The target is a helix-hairpin-helix DNA-binding motif class 1 domain-containing protein from Thermus.

Target sequence: MVLWLLAVLLAGGAALYPKLAPRPLEVEVLYRREAQEEVTGPLSLNQASLEELERLPGIGPTLARRIVENRPYQRVEDLLRVRGIGPATLERLRPYVRP

Starting minibinder sequence: SEEEKELEEFFLELMKVALIEFDEEKVEKVINEYAKKHNVKIEYEADFQKYPDERFAGFILKIGDRTFYLNGEYDLNKDKITYNVNEQ

Here is the predicted structure of the unmutated complex.
């Protein structure tokens, strides 16, 4: 009986205390589903606009801005120096980009 | 559709585990559980990067015949996750 009362109080406390406790880590997510990115040719990493870069698969506003900030690029592989772009992301971008 | 809603929930859970918990074993577990529940084959490649102020997770996910690109970031100073999903 005591164990059951403690379990109910703990469960009730968890349900009631989210408003009274220190705020937990907040998570905001932005879904983007893009179906159309027909590109007549590869985008220039050195000359494309932020808006054009954001249309690349897996590239959001933060990464697009960092791509611009790290210009110039000599090779597509130079993207690896951008924080947030790793090998998998580079291989996906390769067909869509050029220096 | 209900299938698309479950897929979106999977992407969200995957990003939370990858970016907040930053645990590759749990990432694999989340993927395997979805694959089992939906009786599909999932192949994936992933990039993870951890910095004092930011974390990154990038995925190429092949779920059955569909291919998805996920790229997410966690700004630890703002307590904010942002991620993108693109389907090939």

The site combines an extended target strand, E26 to R33, with a surface of loops and helices around P57 to R66 and R83 to R92. The 88-residue binder lays its fourth strand alongside the target strand, with its first helix nearby, and turns its sheet toward the loops. All structures and binding effects described here are computed, and none has been tested experimentally.

## Variant 1: Y69L, N86D

With Y69L and N86D, the design is predicted to bind better and becomes the parent. Binder L69, on strand 3, meets target P57 and R92 as tyrosine did. On strand 4, D86 keeps the hydrogen bond to the target's G58 backbone and adds a salt bridge with R32. That charge pair plausibly helps, though neither substitution is tested alone.

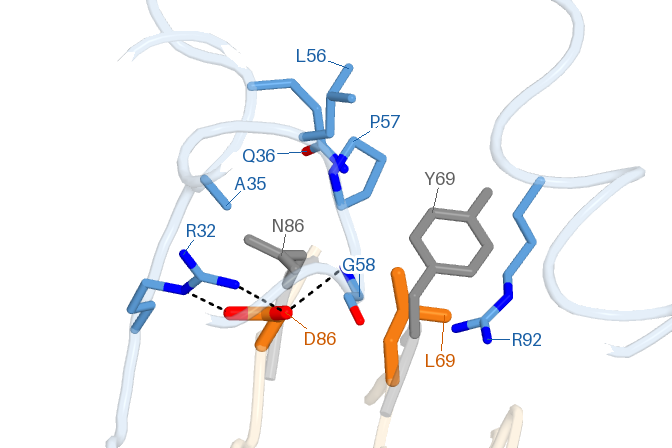
N86D and Y69L near target R32, P57, G58 and R92, with old side chains gray, new ones orange and target residues blue. These views use one predicted model apiece and draw its polar contacts as dashes; the discussion ignores those that don't recur across predictions.

## Variant 2: D53N

D53N leaves predicted binding about the same and is not retained. Neutralizing this binder loop residue removes its salt bridge with target R83, while binder E8 gains one with target R33. The loop's bridge may be dispensable, or its loss offset.

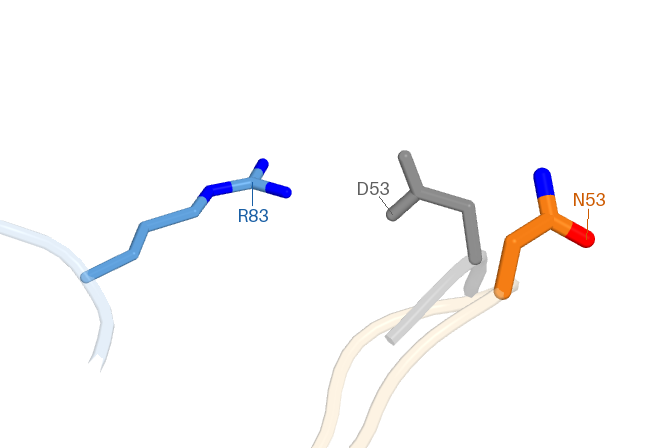
D53N beside target R83.

## Variant 3: F59A, E87H

The F59A, E87H variant is predicted to bind worse. Binder position 59, on strand 2, has no lasting target contact either way. On strand 4, E87 makes backbone hydrogen bonds with target R32 and E34 and a salt bridge with R33, whereas histidine only grazes them. The strand's end probably loosens, although removing phenylalanine could also disturb the fold.

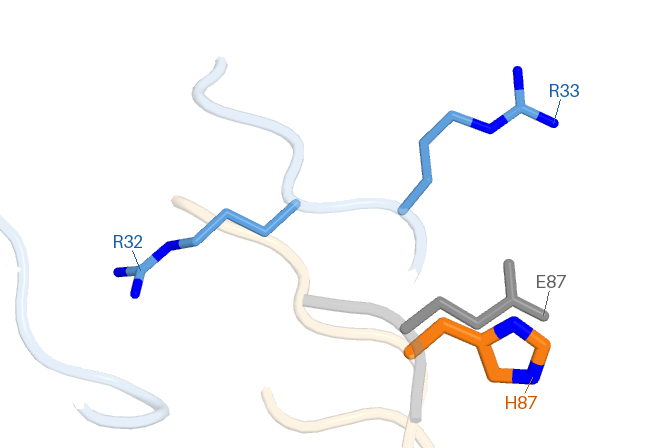
E87H with target R32 and R33.

## Variant 4: I20N

I20N makes little difference to predicted binding, so the parent stands. Asparagine still rests against target L25 from helix 1. Along that helix, contacts are traded: E4 and E8 gain salt bridges with target R32, E8 leaves target Y31, and binder K16 replaces L12 against target V27.

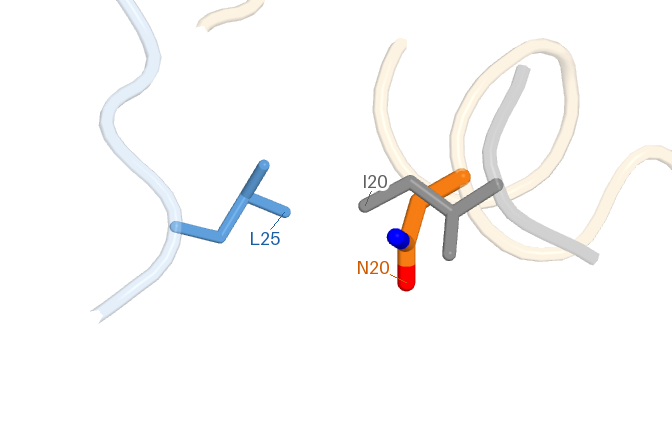
I20N beside target L25.

## Variant 5: E8R

The E8R variant is predicted to bind about as well as the parent and is set aside. Both side chains reach from helix 1 to target Y31, suggesting a contact indifferent to charge.

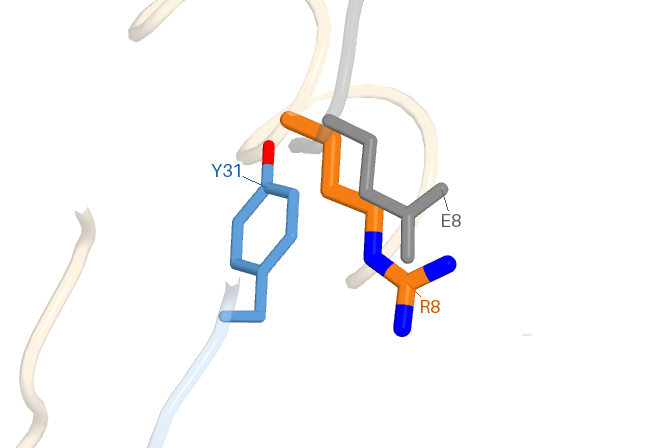
E8R next to target Y31.

## Variant 6: R66E, K80R, D86P

Combining R66E, K80R and D86P gives a design predicted to bind worse. Binder E66 removes a like-charge approach to target R33, and binder R80 pairs with target E26 as well as E28. Proline at 86, however, loses the bonds to target R32 and G58. Lacking a backbone amide hydrogen, it also suits strands poorly, making it the likeliest culprit.

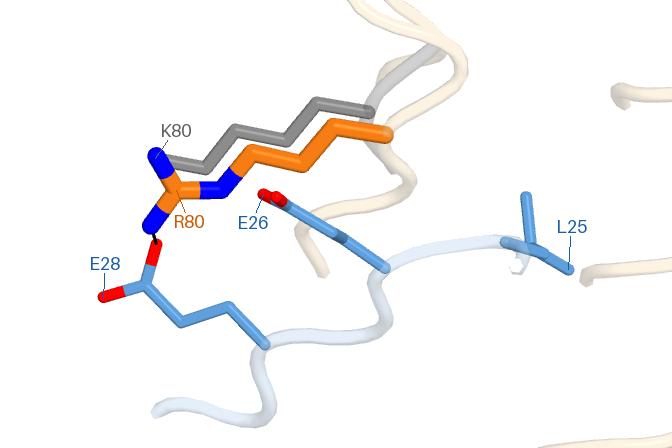
K80R with target E26 and E28.

## Variant 7: K80Y

With K80Y, the binder is predicted to bind worse. Tyrosine on strand 4 still touches target E26 but cannot replace lysine's salt bridge with target E28, and binder I20 parts from target L25. A positive charge appears to suit this acidic patch.

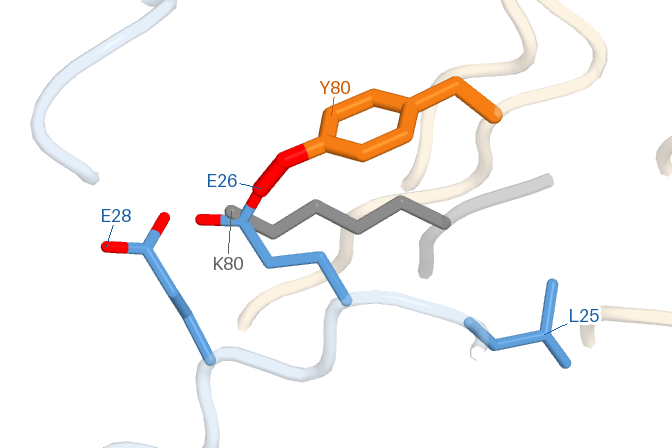
K80Y near target L25, E26 and E28.

## Variant 8: N84T

The N84T variant is predicted to bind better and is carried forward. Asparagine on strand 4 only brushes the target, whereas threonine settles against target L30. Its methyl group and preference for strands probably outweigh the loss of packing between binder D47 and target A88.

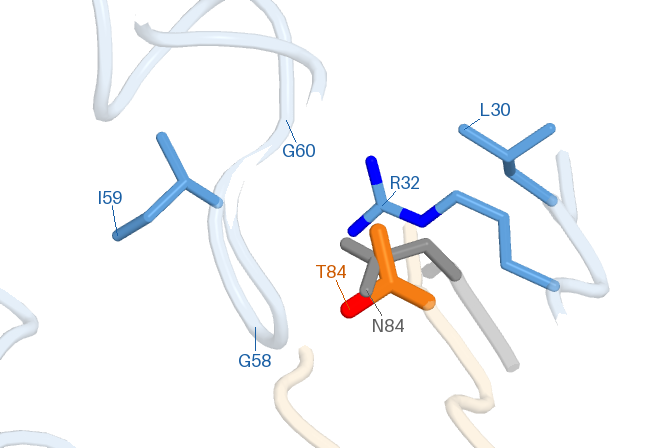
N84T among target L30, R32 and G58.

## Variant 9: T84S

T84S yields a design predicted to bind worse. Serine keeps the hydroxyl but lacks the methyl, and contact with target L30 fades. This supports a role for threonine's small nonpolar branch.

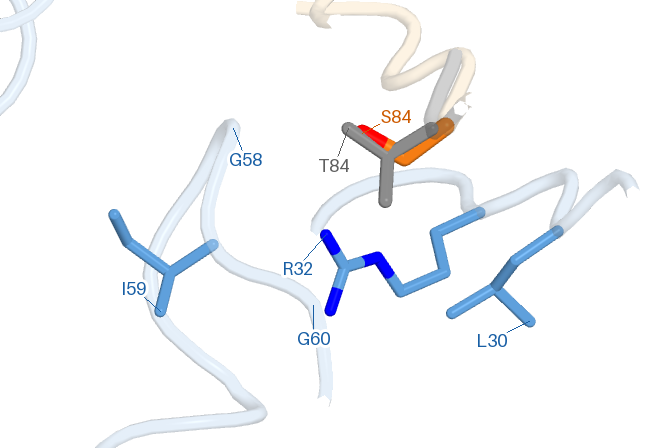
T84S among target L30, R32 and G58.

## Variant 10: R66I

Predicted binding is essentially unchanged by R66I, which is not kept. Isoleucine on strand 3 removes a positive charge near target R33 but forms no stable contact of its own. The apparent repulsion probably costs little.

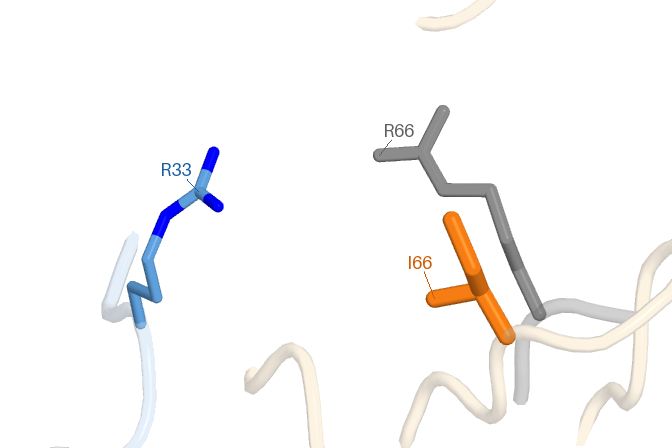
R66I near target R33.

## Variant 11: D53W, K80N, T84H

Together, D53W, K80N and T84H give a variant predicted to bind much worse. The parent's residues meet target R83, E26 and E28, and L30, respectively, but the variant cannot be placed reliably, so its contacts are unknown. Lost charge pairing and crowding by histidine are possible causes.

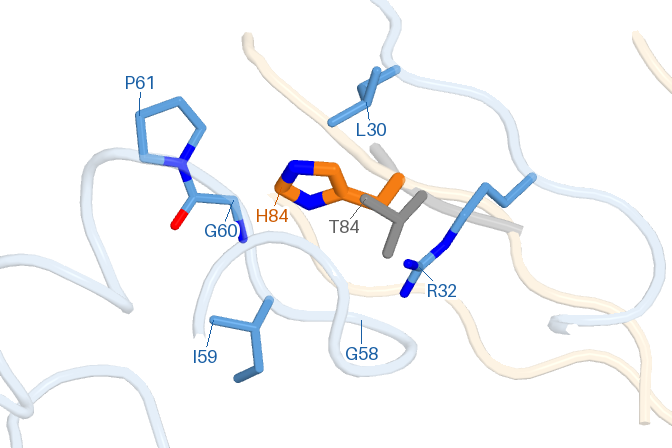
T84H with target L30, R32 and G58.

## Variant 12: F11L, F56V

The design bearing F11L and F56V is predicted to bind worse. Binder position 11, in helix 1, skims target Y31 either way. On strand 2, F56 covers target R66, R83 and G84, while valine reaches only G84. A broad ring probably suits the arginine side chains better, though binder E87 also loses its bridge to target R33.

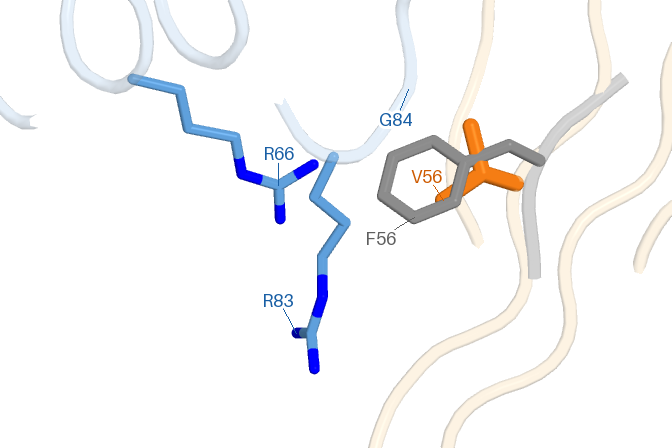
F56V facing target R66, R83 and G84.

## Variant 13: D53N, E54A, T82I

With D53N, E54A and T82I, the binder is predicted to bind much worse. No dependable arrangement of the complex emerges. Removing both neighboring acids, which paired with target R66 and R83, may cost more than D53N alone. An effect of T82I, at a strand 4 position that only grazed target E28, cannot be excluded.

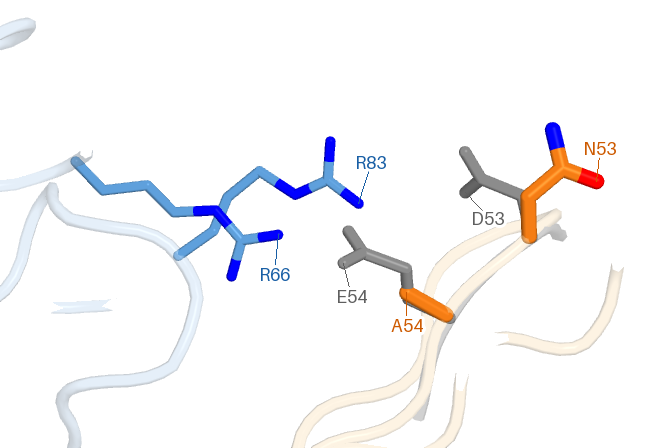
E54A and D53N with target R66 and R83.

## Variant 14: K62R, T84N, D86N

The K62R, T84N, D86N variant is predicted to bind much worse. Binder R62, on strand 2, approaches the like-charged target R92, where lysine had no regular contact. Binder N84 still touches target L30, but N86 forfeits the salt bridge to target R32, and binder E87 loses its backbone pairing there. Reversing earlier substitutions and adding repulsion may both contribute.

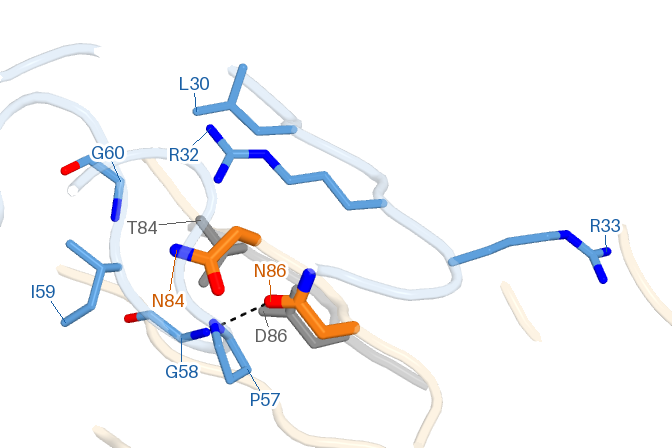
D86N and T84N near target L30, R32, P57 and G58.

## Variant 15: E8R, E45K, D79N

E8R, E45K and D79N produce a design predicted to bind much better, and all three enter the parent. On strand 1, binder K45 forms a salt bridge with target E91, where glutamate had no partner, and binder I60 now meets E91 too. On strand 4, N79 keeps its contacts with target L25 and E26 and adds a hydrogen bond to the R23 backbone, plausibly because an amide can donate one where aspartate cannot.

Binder R8 stays against target Y31. Since E8R alone was neutral earlier, the other substitutions probably supply the gain, in unknown shares.

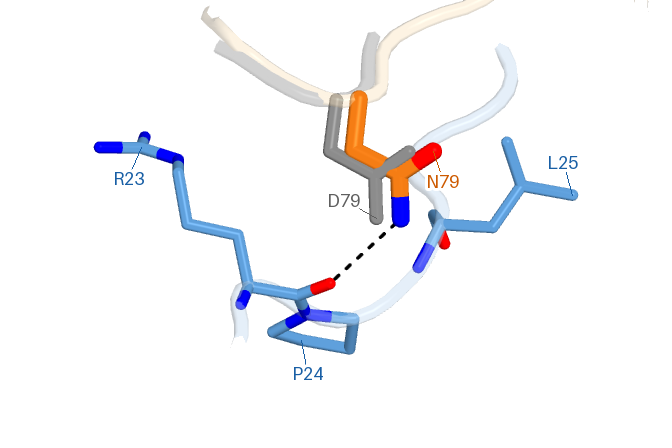
D79N beside target R23, P24 and L25.

## Variant 16: E54N, N71S

E54N with N71S leaves predicted binding about level, and neither is adopted. Binder position 54, on strand 2, loses its bridges to target R66 and R83. On strand 3, the shorter S71 keeps a hydrogen bond to target G58 but not those to G84 and T89. A new bridge from binder E73 to target R66 may compensate.

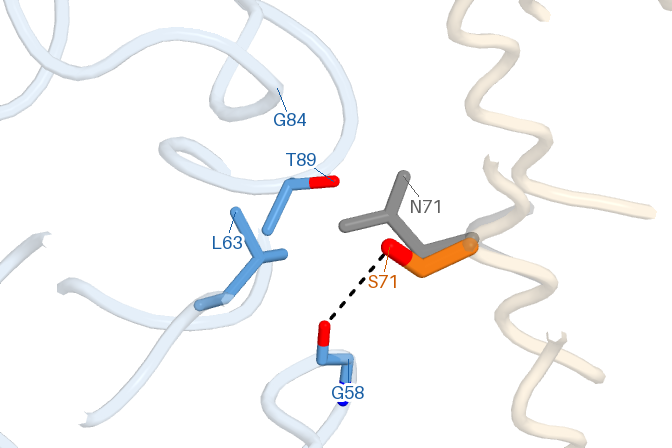
N71S among target G58, G84 and T89.

## Variant 17: D53N, E54I, G58D

A variant carrying D53N, E54I and G58D is predicted to bind worse. On strand 2, binder D58 adds hydrogen bonds to target G86 and T89, where glycine hardly made contact. Yet positions 53 and 54 lose their arginine partners, and binder N71 loses its hydrogen bond to target G58. Although binder E73 again pairs with target R66, losing both acids or crowding the sheet may dominate.

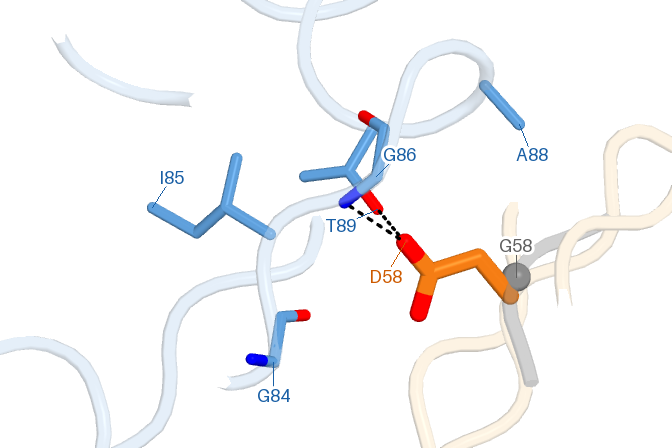
Binder G58D near target G86, A88 and T89.

## Variant 18: D47Q, E73D

After D47Q and E73D, the design is predicted to bind worse. Binder D73, on strand 3, adds a hydrogen bond to its contact with target T62. On strand 1, D47 fits against target G86 and P87 and bonds to the A88 backbone, while glutamine scarcely engages. Aspartate probably suits the exposed amides at the start of this helix. Binder K45 and I60 also lose hold of target E91.

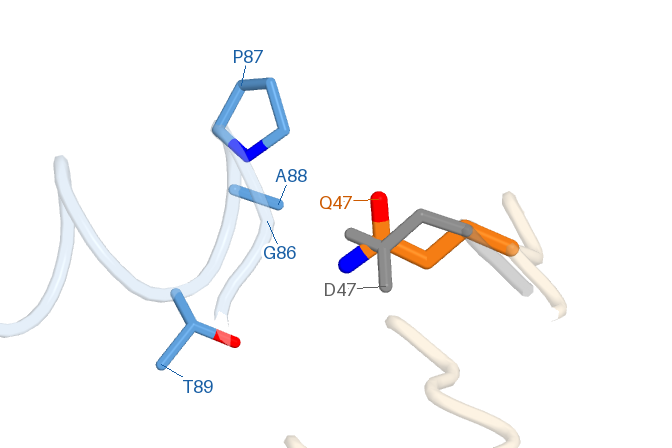
D47Q beside target G86, P87 and A88.

## Variant 19: F11L, I60M, Y83K

The combination of F11L, I60M and Y83K is predicted to bind much worse. Binder L11 loses a faint contact with target Y31, and M60 on strand 2 keeps target R92 but leaves A88 and E91. Binder K83 preserves strand 4's backbone pairing but loses tyrosine's contact with target V27. Poorer packing at several places seems responsible, with no substitution isolated.

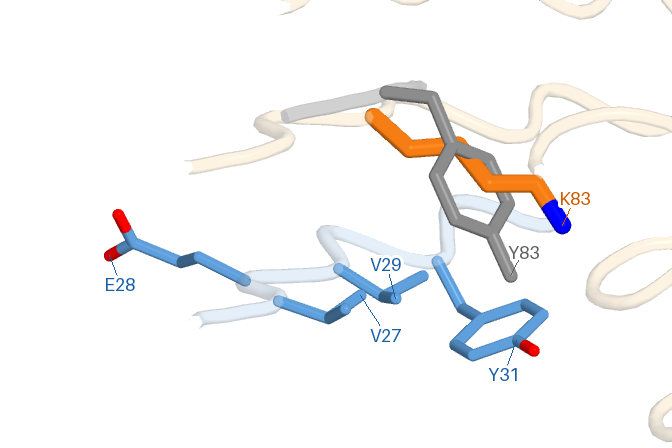
Y83K along target V27, E28 and V29.

## What the target wants

The best design overall is variant 15, predicted to bind much better than the start. It carries E8R, E45K, Y69L, D79N, N84T and N86D.

Final sequence: SEEEKELREFFLELMKVALIEFDEEKVEKVINEYAKKHNVKIEYKADFQKYPDERFAGFILKIGDRTFLLNGEYDLNKNKITYTVDEQ

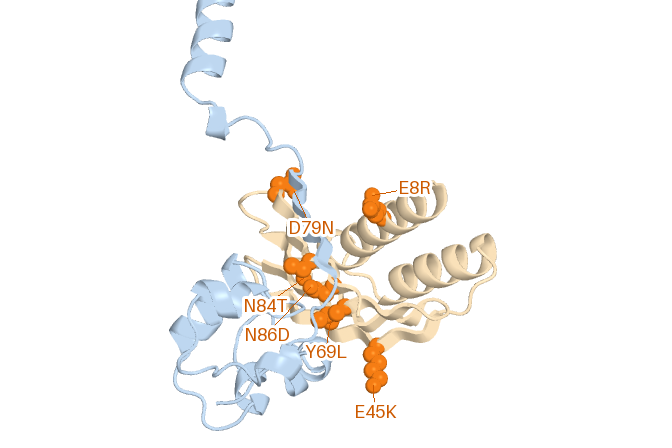
The final complex, with the target pale blue, the binder pale orange and side chains that differ from the start as orange spheres.

The predictions favor a binder strand, positions 79 to 87, paired backbone to backbone with target E26 to E34. Its side chains complement their neighbors: a positive charge at 80 for target E26 and E28, an aromatic ring at 83 for target V27 and V29, threonine at 84 for target L30, and acids at 86 and 87 for target R32 and R33. Single substitutions support the choices at 80 and 84, while the other preferences are inferred from combinations.

Elsewhere on the binder, the models favor an amide at 79, lysine at 45 opposite target E91, aspartate at 47 against the target's helix start, and nonpolar cover from F56 and I60. Binder positions 8, 20 and 66 tolerate the single changes tried. The predictions argue against proline in the pairing strand, trimming side chains that fit closely, and removing both acids at 53 and 54, even though variants lacking just one hold level.